Mutations in a nanobody directed at a DUF2917 domain-containing protein

Target, a DUF2917 domain-containing protein from Verrucomicrobiales: MQTILPNSVLTRFFTKDRSRPQIRRTELSSRGLLTETFSKGGGITCVRGSLWITRNGQPEDILLRAGDRLTCGRRSGFVIEALEDAVVEVVC

Starting nanobody (both chains numbered sequentially): QVQLVESGGGLVRTGGSLRLSCAASGSITSSDIYKWYRQAPGLQREWIATILASGFVLYASSVEGRFTGSRENEETVYLYLNNLEPEDTAVYYCEVLIPKLGASYWGQGTQVTVSS

In silico complex, binder last:
């Protein structure tokens, strides 16, 4: 005898809170670091200041100034360094 | 208006260790980023490590665990080369990136030769 919970619970759980993007805002002092990984992809926005962003294991660097955004692919990892006092917003 | 000088290279036997230094002079700030590269004869220059202004270091997979980068101060960084192998033979170069200027500068390199 099957209970009513398995299908309706999985549908509610799968569609309800997991579909919303998670947005985190972090303040960094100059030379402060933040590491982020994006299993399903996401984004990094420089809200204030300047960010130097480096991909793990890769030579490429990316400079983000206030208002700039970086789209981050699946299975990606980054180290974010503030070049000055900064605010970073991460969307997962 | 920035000059870089690498030093500490030399001849070393397999399994040996060296410490490379990169000294910058001129308009250097606490926010500047350093990188290490190497180039063997006939090959393309290979990125080895990035030393962030905070002192955090990212490595290429080919050297992770054997090489260690560090930042002494705004003008001096090191690269410690451990467990050296003949394929590590190359000229090692330091680069400084200056975000405020949108510019980078290179040294002339220091030779590392690893004998069997």
């Amino acid at each position: 005898m099957q209970t009513i919970l398995p299908n309706s619970v999985l549908t509610r759980f799968f569609t309800k809170d997991r579909s919303r993007p998670q947005i985190r805002r972090t303040e960094l002092s100059s030379r402060g670091l933040l590491t982020e990984t994006f299993s399903k992809g996401g984004g990094i926005t420089c809200v204030r200041g300047s960010l130097w962003i480096t991909r793990n294991g890769q030579p490429e660097d990316i400079l983000l100034r206030a208002g700039d955004r970086l789209t981050c692919g699946r299975r990606s990892g980054f180290v974010i360094e503030a070049l000055e006092d900064a605010v970073v917003e991460v969307v997962c | 208006q920035v000059q870089l000088v690498e030093s500490g290279g030399g001849l070393v036997r397999t399994g040996g260790s060296l410490r490379l230094s990169c000294a910058a002079s001129g308009s250097i700030t606490s926010s500047d980023i350093y990188k290490w590269y190497r180039q063997a004869p006939g090959l393309q220059r290979e990125w080895i490590a990035t030393i962030l202004a905070s002192g955090f270091v990212l490595y290429a997979s080919s050297v992770e665990g054997r090489f260690t980068g560090s930042r002494e101060n705004e003008e001096t960084v090191y690269l410690y080369l451990n467990n050296l192998e003949p394929e590590d033979t190359a000229v090692y170069y330091c680069e400084v990136l200056i975000p405020k200027l949108g510019a980078s500068y290179w040294g002339q390199g220091t030779q590392v030769t690893v004998s069997s």

All structures and binding outcomes below were computed by a structure prediction model, and none was measured experimentally.

1. The first candidate carried A53T and S54N in CDR2. A53 had packed against target R31 and S54 against target L33, and both had hydrogen-bonded to target E81. When these mutations were introduced, the predicted complex was much weaker than that of the starting design. No reliable pose emerged, suggesting that this turn could not accommodate one or both larger side chains.

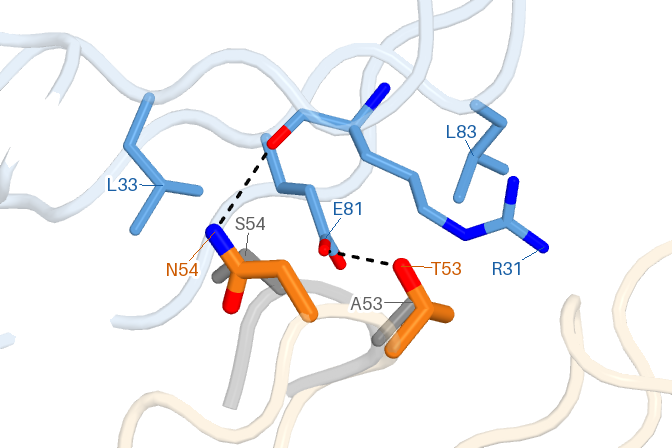
A53T and S54N beside target R31, L33, E81 and L83, with old side chains gray, new ones orange and target residues blue. Only one of the repeated predictions is pictured each time, with dashes for its possible hydrogen bonds; some don't hold up in repeat predictions, and the text doesn't count them.

2. S30T altered a CDR1 residue that grazed target R31, while S54R replaced the serine bonded to target E81. With this pair, modelled binding dropped sharply, and the binder could not be placed with confidence. Although arginine can pair with glutamate, it may have been too long here.

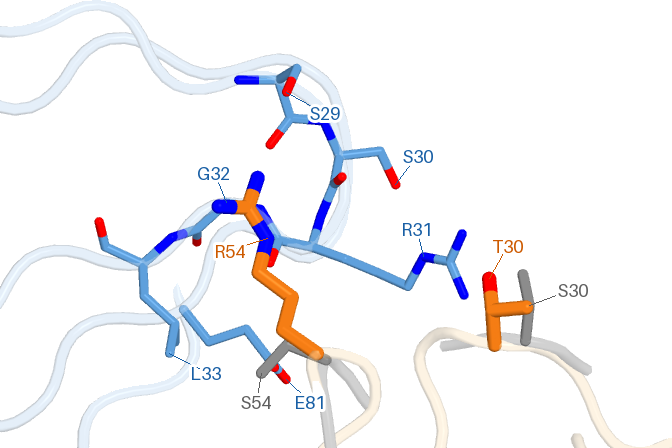
S30T and S54R, overlaid on the earlier pose, near target R31, L33 and E81.

3. I33L changed a CDR1 residue resting on target W52, and Y59I a CDR2 residue that brushed target G57. Should the binder carry both, its affinity was predicted to fall. The new leucine still met target W52, but I59 had no stable contact, and binder L58 lost target V79. These small differences did not clearly explain the decline.

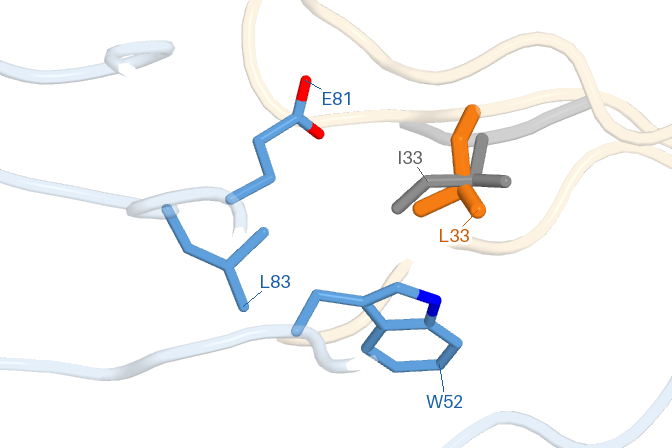
I33L with target W52, E81 and L83.

4. S31N in CDR1 was combined with A53P. S31 had hydrogen-bonded to the backbone of target L83, and A53 had contacted target R31 and E81. Predicted binding after these mutations was improved, and the candidate became the current lead. N31 kept the backbone bond, packed on target L83 and added a hydrogen bond to target R31. P53 packed on target R31 and E81 but lacked alanine's backbone bond, and binder S54 lost target L33. The longer reach of asparagine and the rigidity of proline may each have helped.

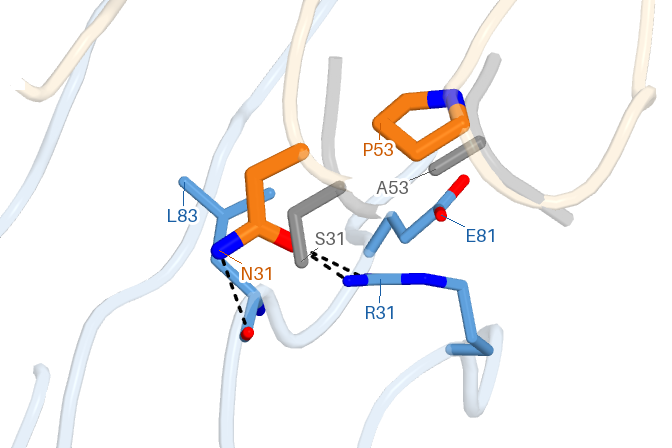
S31N and A53P among target R31, E81 and L83.

5. I33L was paired with P99I in CDR3. Both original residues had packed on target W52, and P99 also on target L83. Carrying these mutations, the nanobody was predicted to be a weaker binder than the current lead. Both new residues kept target W52, with the leucine also reaching target D61 and the isoleucine exchanging target L83 for L63. Binder N31 and P53 gained contacts with target W52, but N31 lost its bond to target L83. A looser hold on that leucine may have outweighed the gains.

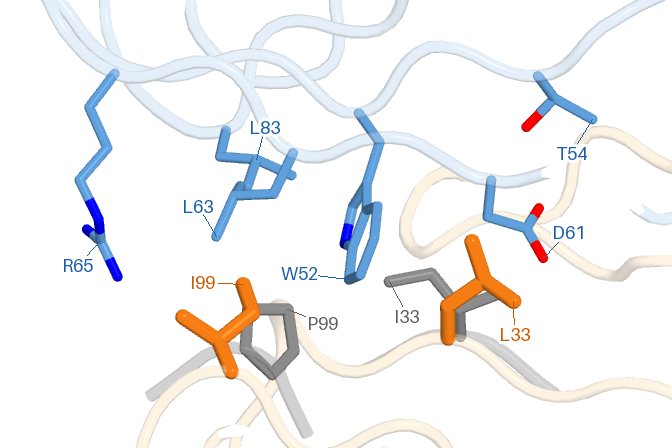
I33L and P99I near target W52, D61, L63 and L83.

6. L52F and P53E changed adjacent CDR2 residues. L52 had lightly touched target L33, W52, T54, V79 and E81, and P53 had packed on target R31 and E81. This candidate was computed to bind far more loosely, with no dependable pose. Phenylalanine may have crowded an enclosed position, and glutamate may have been repelled by target E81.

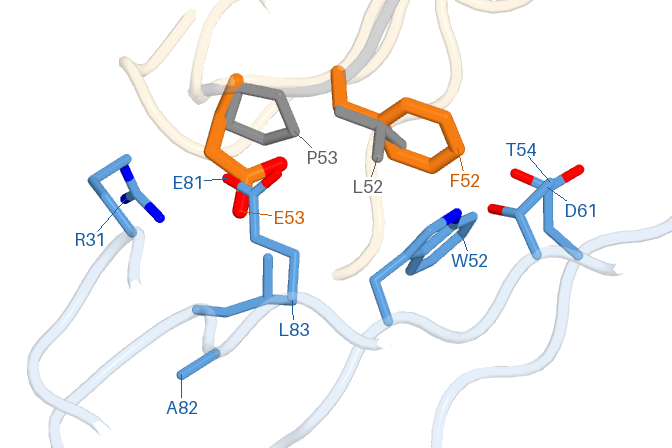
L52F and P53E, overlaid on the earlier pose, near target R31, W52, T54 and E81.

7. P53A restored alanine beside target R31 and E81, while F56G removed a CDR2 ring lying on target L33 and V79. When both were introduced, the modelled complex was much weaker. A53 regained its backbone bond to target E81 and binder S54 returned to target L33, but G56 made no lasting contact. Since alanine had supported the starting pose, lost hydrophobic packing at position 56 seemed the likelier cause.

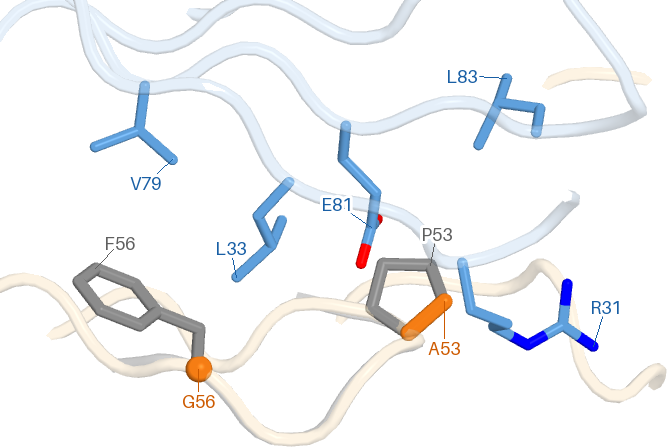
P53A and F56G with target R31, L33, V79 and E81.

8. I33W enlarged the residue on target W52, and L52V shortened the leucine that skimmed the neighbouring target strands. With this pair, binding fell steeply in the model, which found no convincing pose. Tryptophan may have clashed, or valine's branching may have disturbed CDR2.

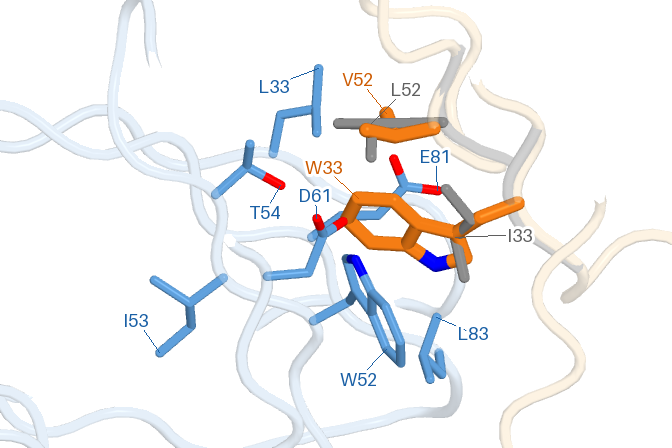
I33W and L52V, overlaid on the earlier pose, near target W52, T54 and E81.

9. L58N in CDR2 replaced a leucine packed on target T54 and V79, and L97I in CDR3 replaced one on target W52. Should the binder carry both, its affinity was expected to rise, and this candidate became the current lead. N58 gave up target V79 but kept T54 and hydrogen-bonded to the backbone of target R55, G57 and Q58. I97 stayed on target W52, and binder L52 settled onto target T54. The amide probably suited the exposed backbone of this target loop, although L97I may also have contributed.

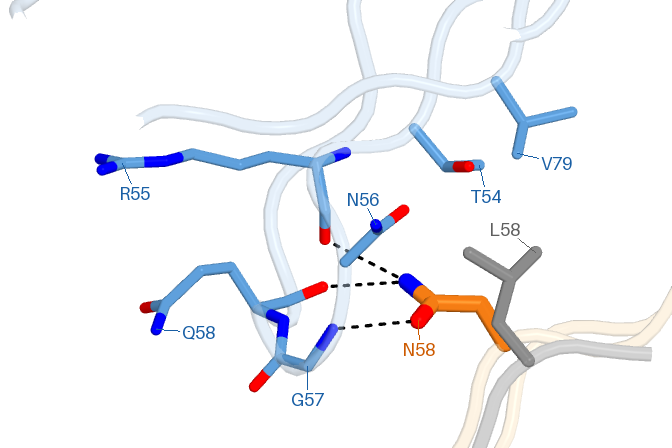
L58N beside target T54, R55, G57, Q58 and V79.

10. P53A and N58L reverted the proline on target R31 and E81 and the asparagine bonded to the target loop. Computed binding after these mutations was reduced. A53 recovered its backbone bond to target E81 and L58 its packing on target V79, but the loop bonds vanished. Binder N31 switched from target R31 to target S30, binder S30 lost a backbone bond to target R31, and binder L52 left target T54. Forfeiting the loop and R31 hydrogen bonds plausibly explained the decline.

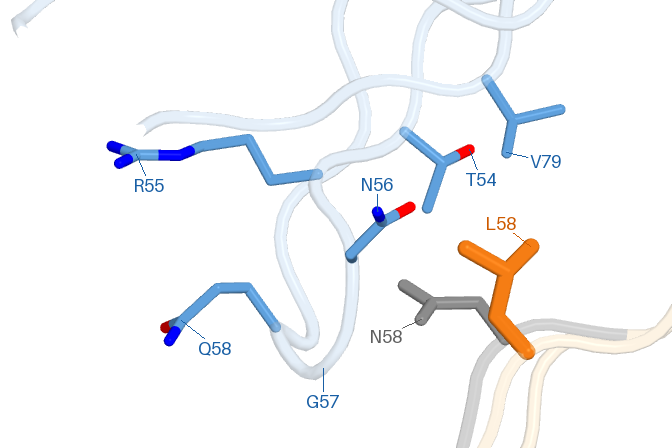
N58L beside target T54, R55, G57, Q58 and V79.

11. L52F altered the leucine now packed on target T54 and E81, and N58D charged the residue bonded to the target loop. Carrying them, the nanobody was predicted to be a far weaker binder than the current lead. Its placement was uncertain. Phenylalanine may again have been too bulky, and aspartate's side chain cannot donate hydrogen bonds as asparagine's does.

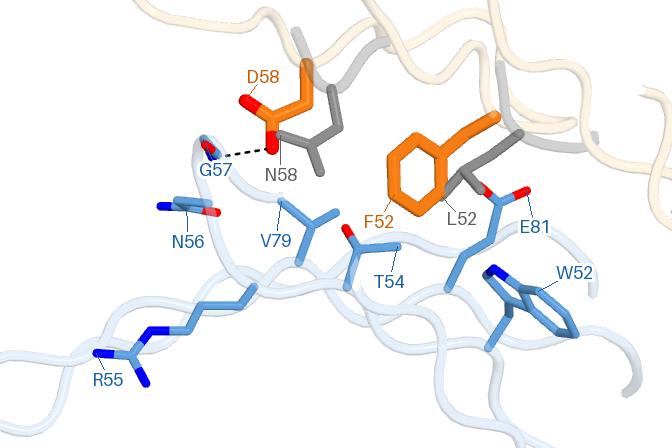
L52F and N58D near target T54, R55, G57 and E81.

12. F56Y added a hydroxyl to the ring on target V79, and A103R changed a CDR3 residue with no persistent target contact. This candidate was modelled to bind about as well as the current lead, which was retained. Y56 still packed on target V79 and R103 remained unengaged, so the interface apparently changed little.

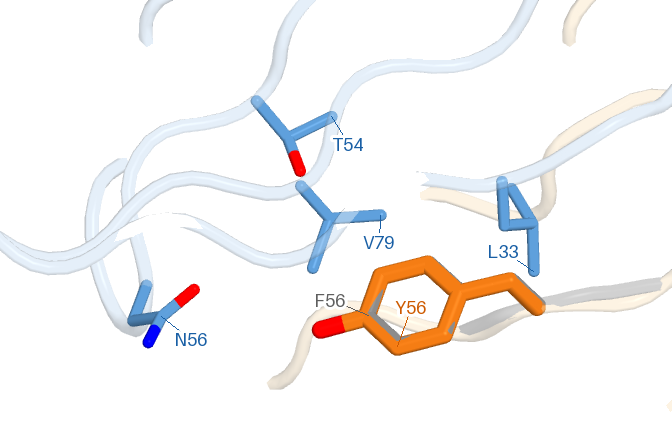
F56Y with target L33, T54, N56 and V79.

13. S54W replaced the serine bonded to target E81, and F56G removed the ring on target V79. When they were introduced, the predicted complex was much weaker. No trustworthy pose remained, plausibly because tryptophan crowded the turn while glycine left the hydrophobic patch uncovered.

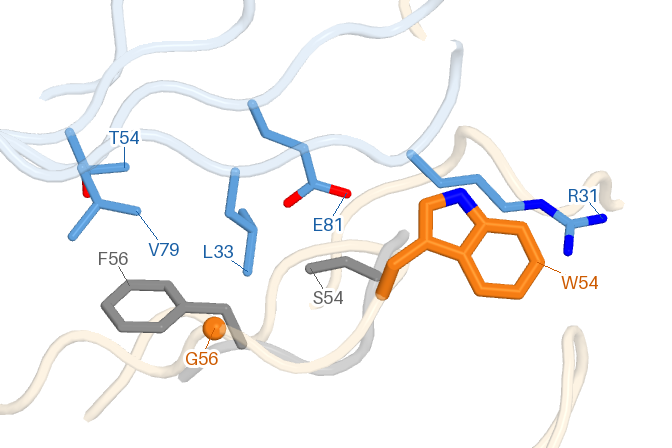
S54W and F56G near target R31, L33, V79 and E81.

14. L52D and P53Y changed the residues packed around target E81, which also touched target T54 and R31, respectively. With this pair, modelled binding dropped heavily, and no pose was credible. Aspartate probably brought an unfavorable charge near target E81, and tyrosine may have been too large.

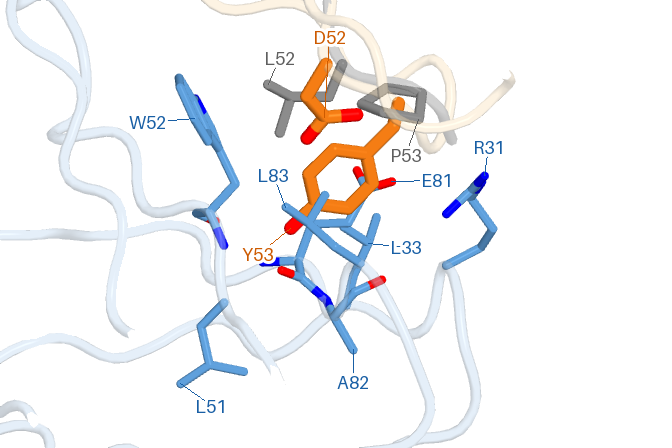
L52D and P53Y, overlaid on the earlier pose, near target R31, W52, E81 and L83.

15. S54H and N58H replaced the residues hydrogen-bonded to target E81 and the target loop, respectively. Should the binder carry both, its affinity was predicted to fall greatly. The model settled on no firm pose. Histidine can form hydrogen bonds, but its ring may not have fitted where smaller polar groups had.

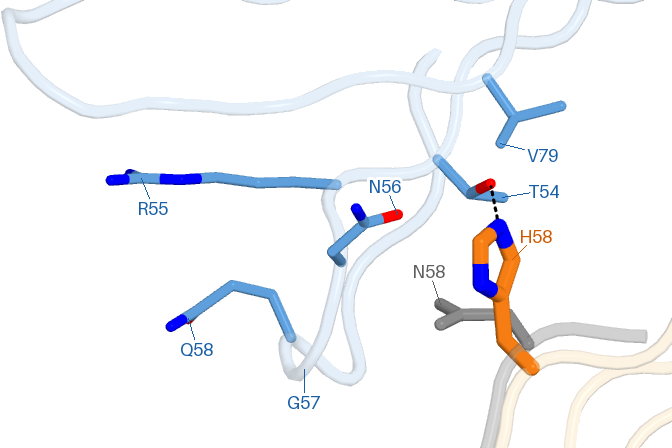
N58H beside target T54, R55, G57 and Q58.

16. F56M replaced the ring on target V79, and N58Q lengthened the amide at the target loop. Predicted binding after these mutations was reduced. M56 packed on target L33 and V79. Q58 hydrogen-bonded to target T54, N56 and the G57 backbone but missed the backbone of target R55 and Q58, and binder L52 lost target T54. The longer amide may have matched the loop less well, or methionine's flexibility may have carried a cost.

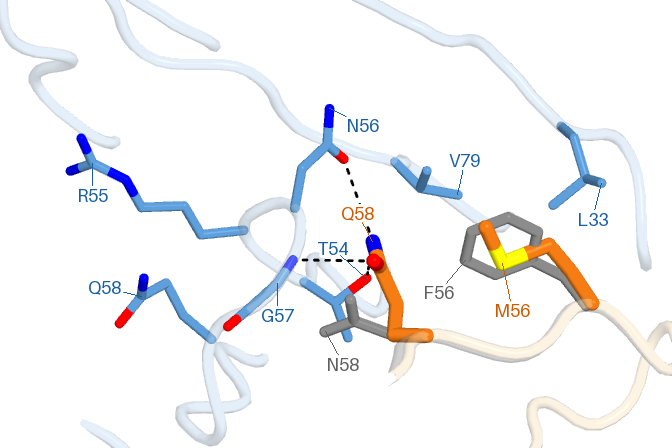
F56M and N58Q with target L33, T54, N56, G57 and V79.

17. T50L changed a CDR2 residue that just reached target D61, and P99W enlarged the residue on target W52 and L83. Carrying both, the nanobody was predicted to bind much like the current lead, which was kept. L50 packed on target T54 and D61, and W99 added target L63 while retaining W52 and L83. Binder I33 and K35 gained packing on target D61, and binder N31 a backbone bond to target W52. However, binder S30 lost its bonds to target R31 and binder L52 left target T54, so gains and losses may have cancelled.

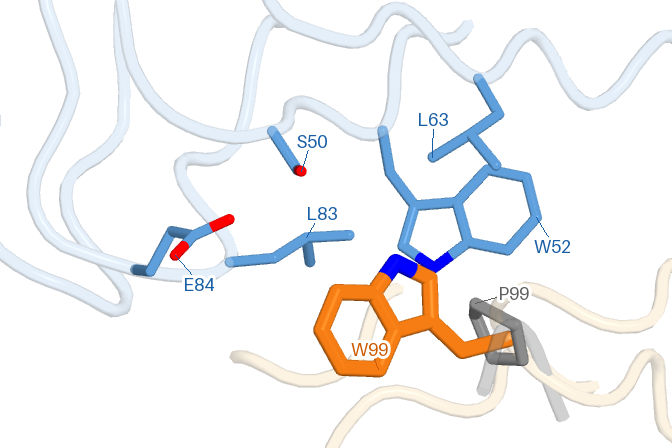
P99W near target W52, L63 and L83.

The best design was candidate 9, which carried S31N, A53P, L58N and L97I. It had a confidently modelled interface and was predicted to bind far better than the starting nanobody.

Final sequence: QVQLVESGGGLVRTGGSLRLSCAASGSITSNDIYKWYRQAPGLQREWIATILPSGFVNYASSVEGRFTGSRENEETVYLYLNNLEPEDTAVYYCEVIIPKLGASYWGQGTQVTVSS

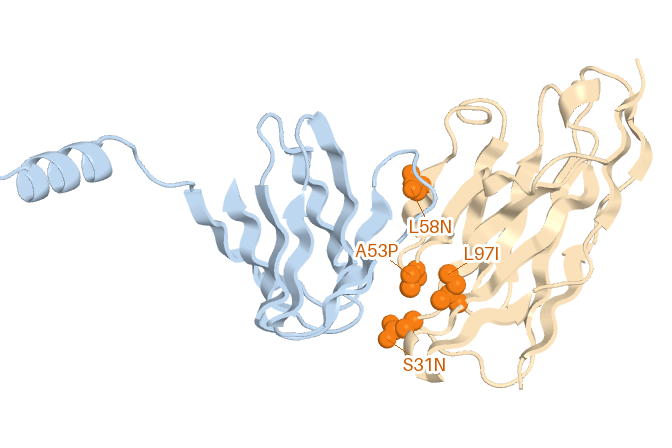
The final complex, with the target pale blue, the binder pale orange and side chains that differ from the start as orange spheres.

The predictions favored hydrophobic packing on the target's strands, bordered by short polar side chains. Binder I33, I97 and P99 covered target W52, binder L52 met target T54 and E81, and an aromatic residue at binder position 56 covered target V79. Around them, binder S30 and N31 bonded to target R31, N31 also held target L83, P53 and S54 engaged target E81, and N58 bonded to the backbone of the target loop. Binder K35, salt-bridged to target D61, and framework W47, lying on target G57 to P59, were never varied.

Because mutations came in pairs, preferences at individual positions remained inferences. The predictions favored leucine at binder position 52, proline at 53, serine at 54 and asparagine at 31 and 58, with continued contact to target L83. They argued against bulkier residues at binder positions 52 to 54, acidic residues near target E81 or at binder position 58, glycine at 56, and replacement of binder I33.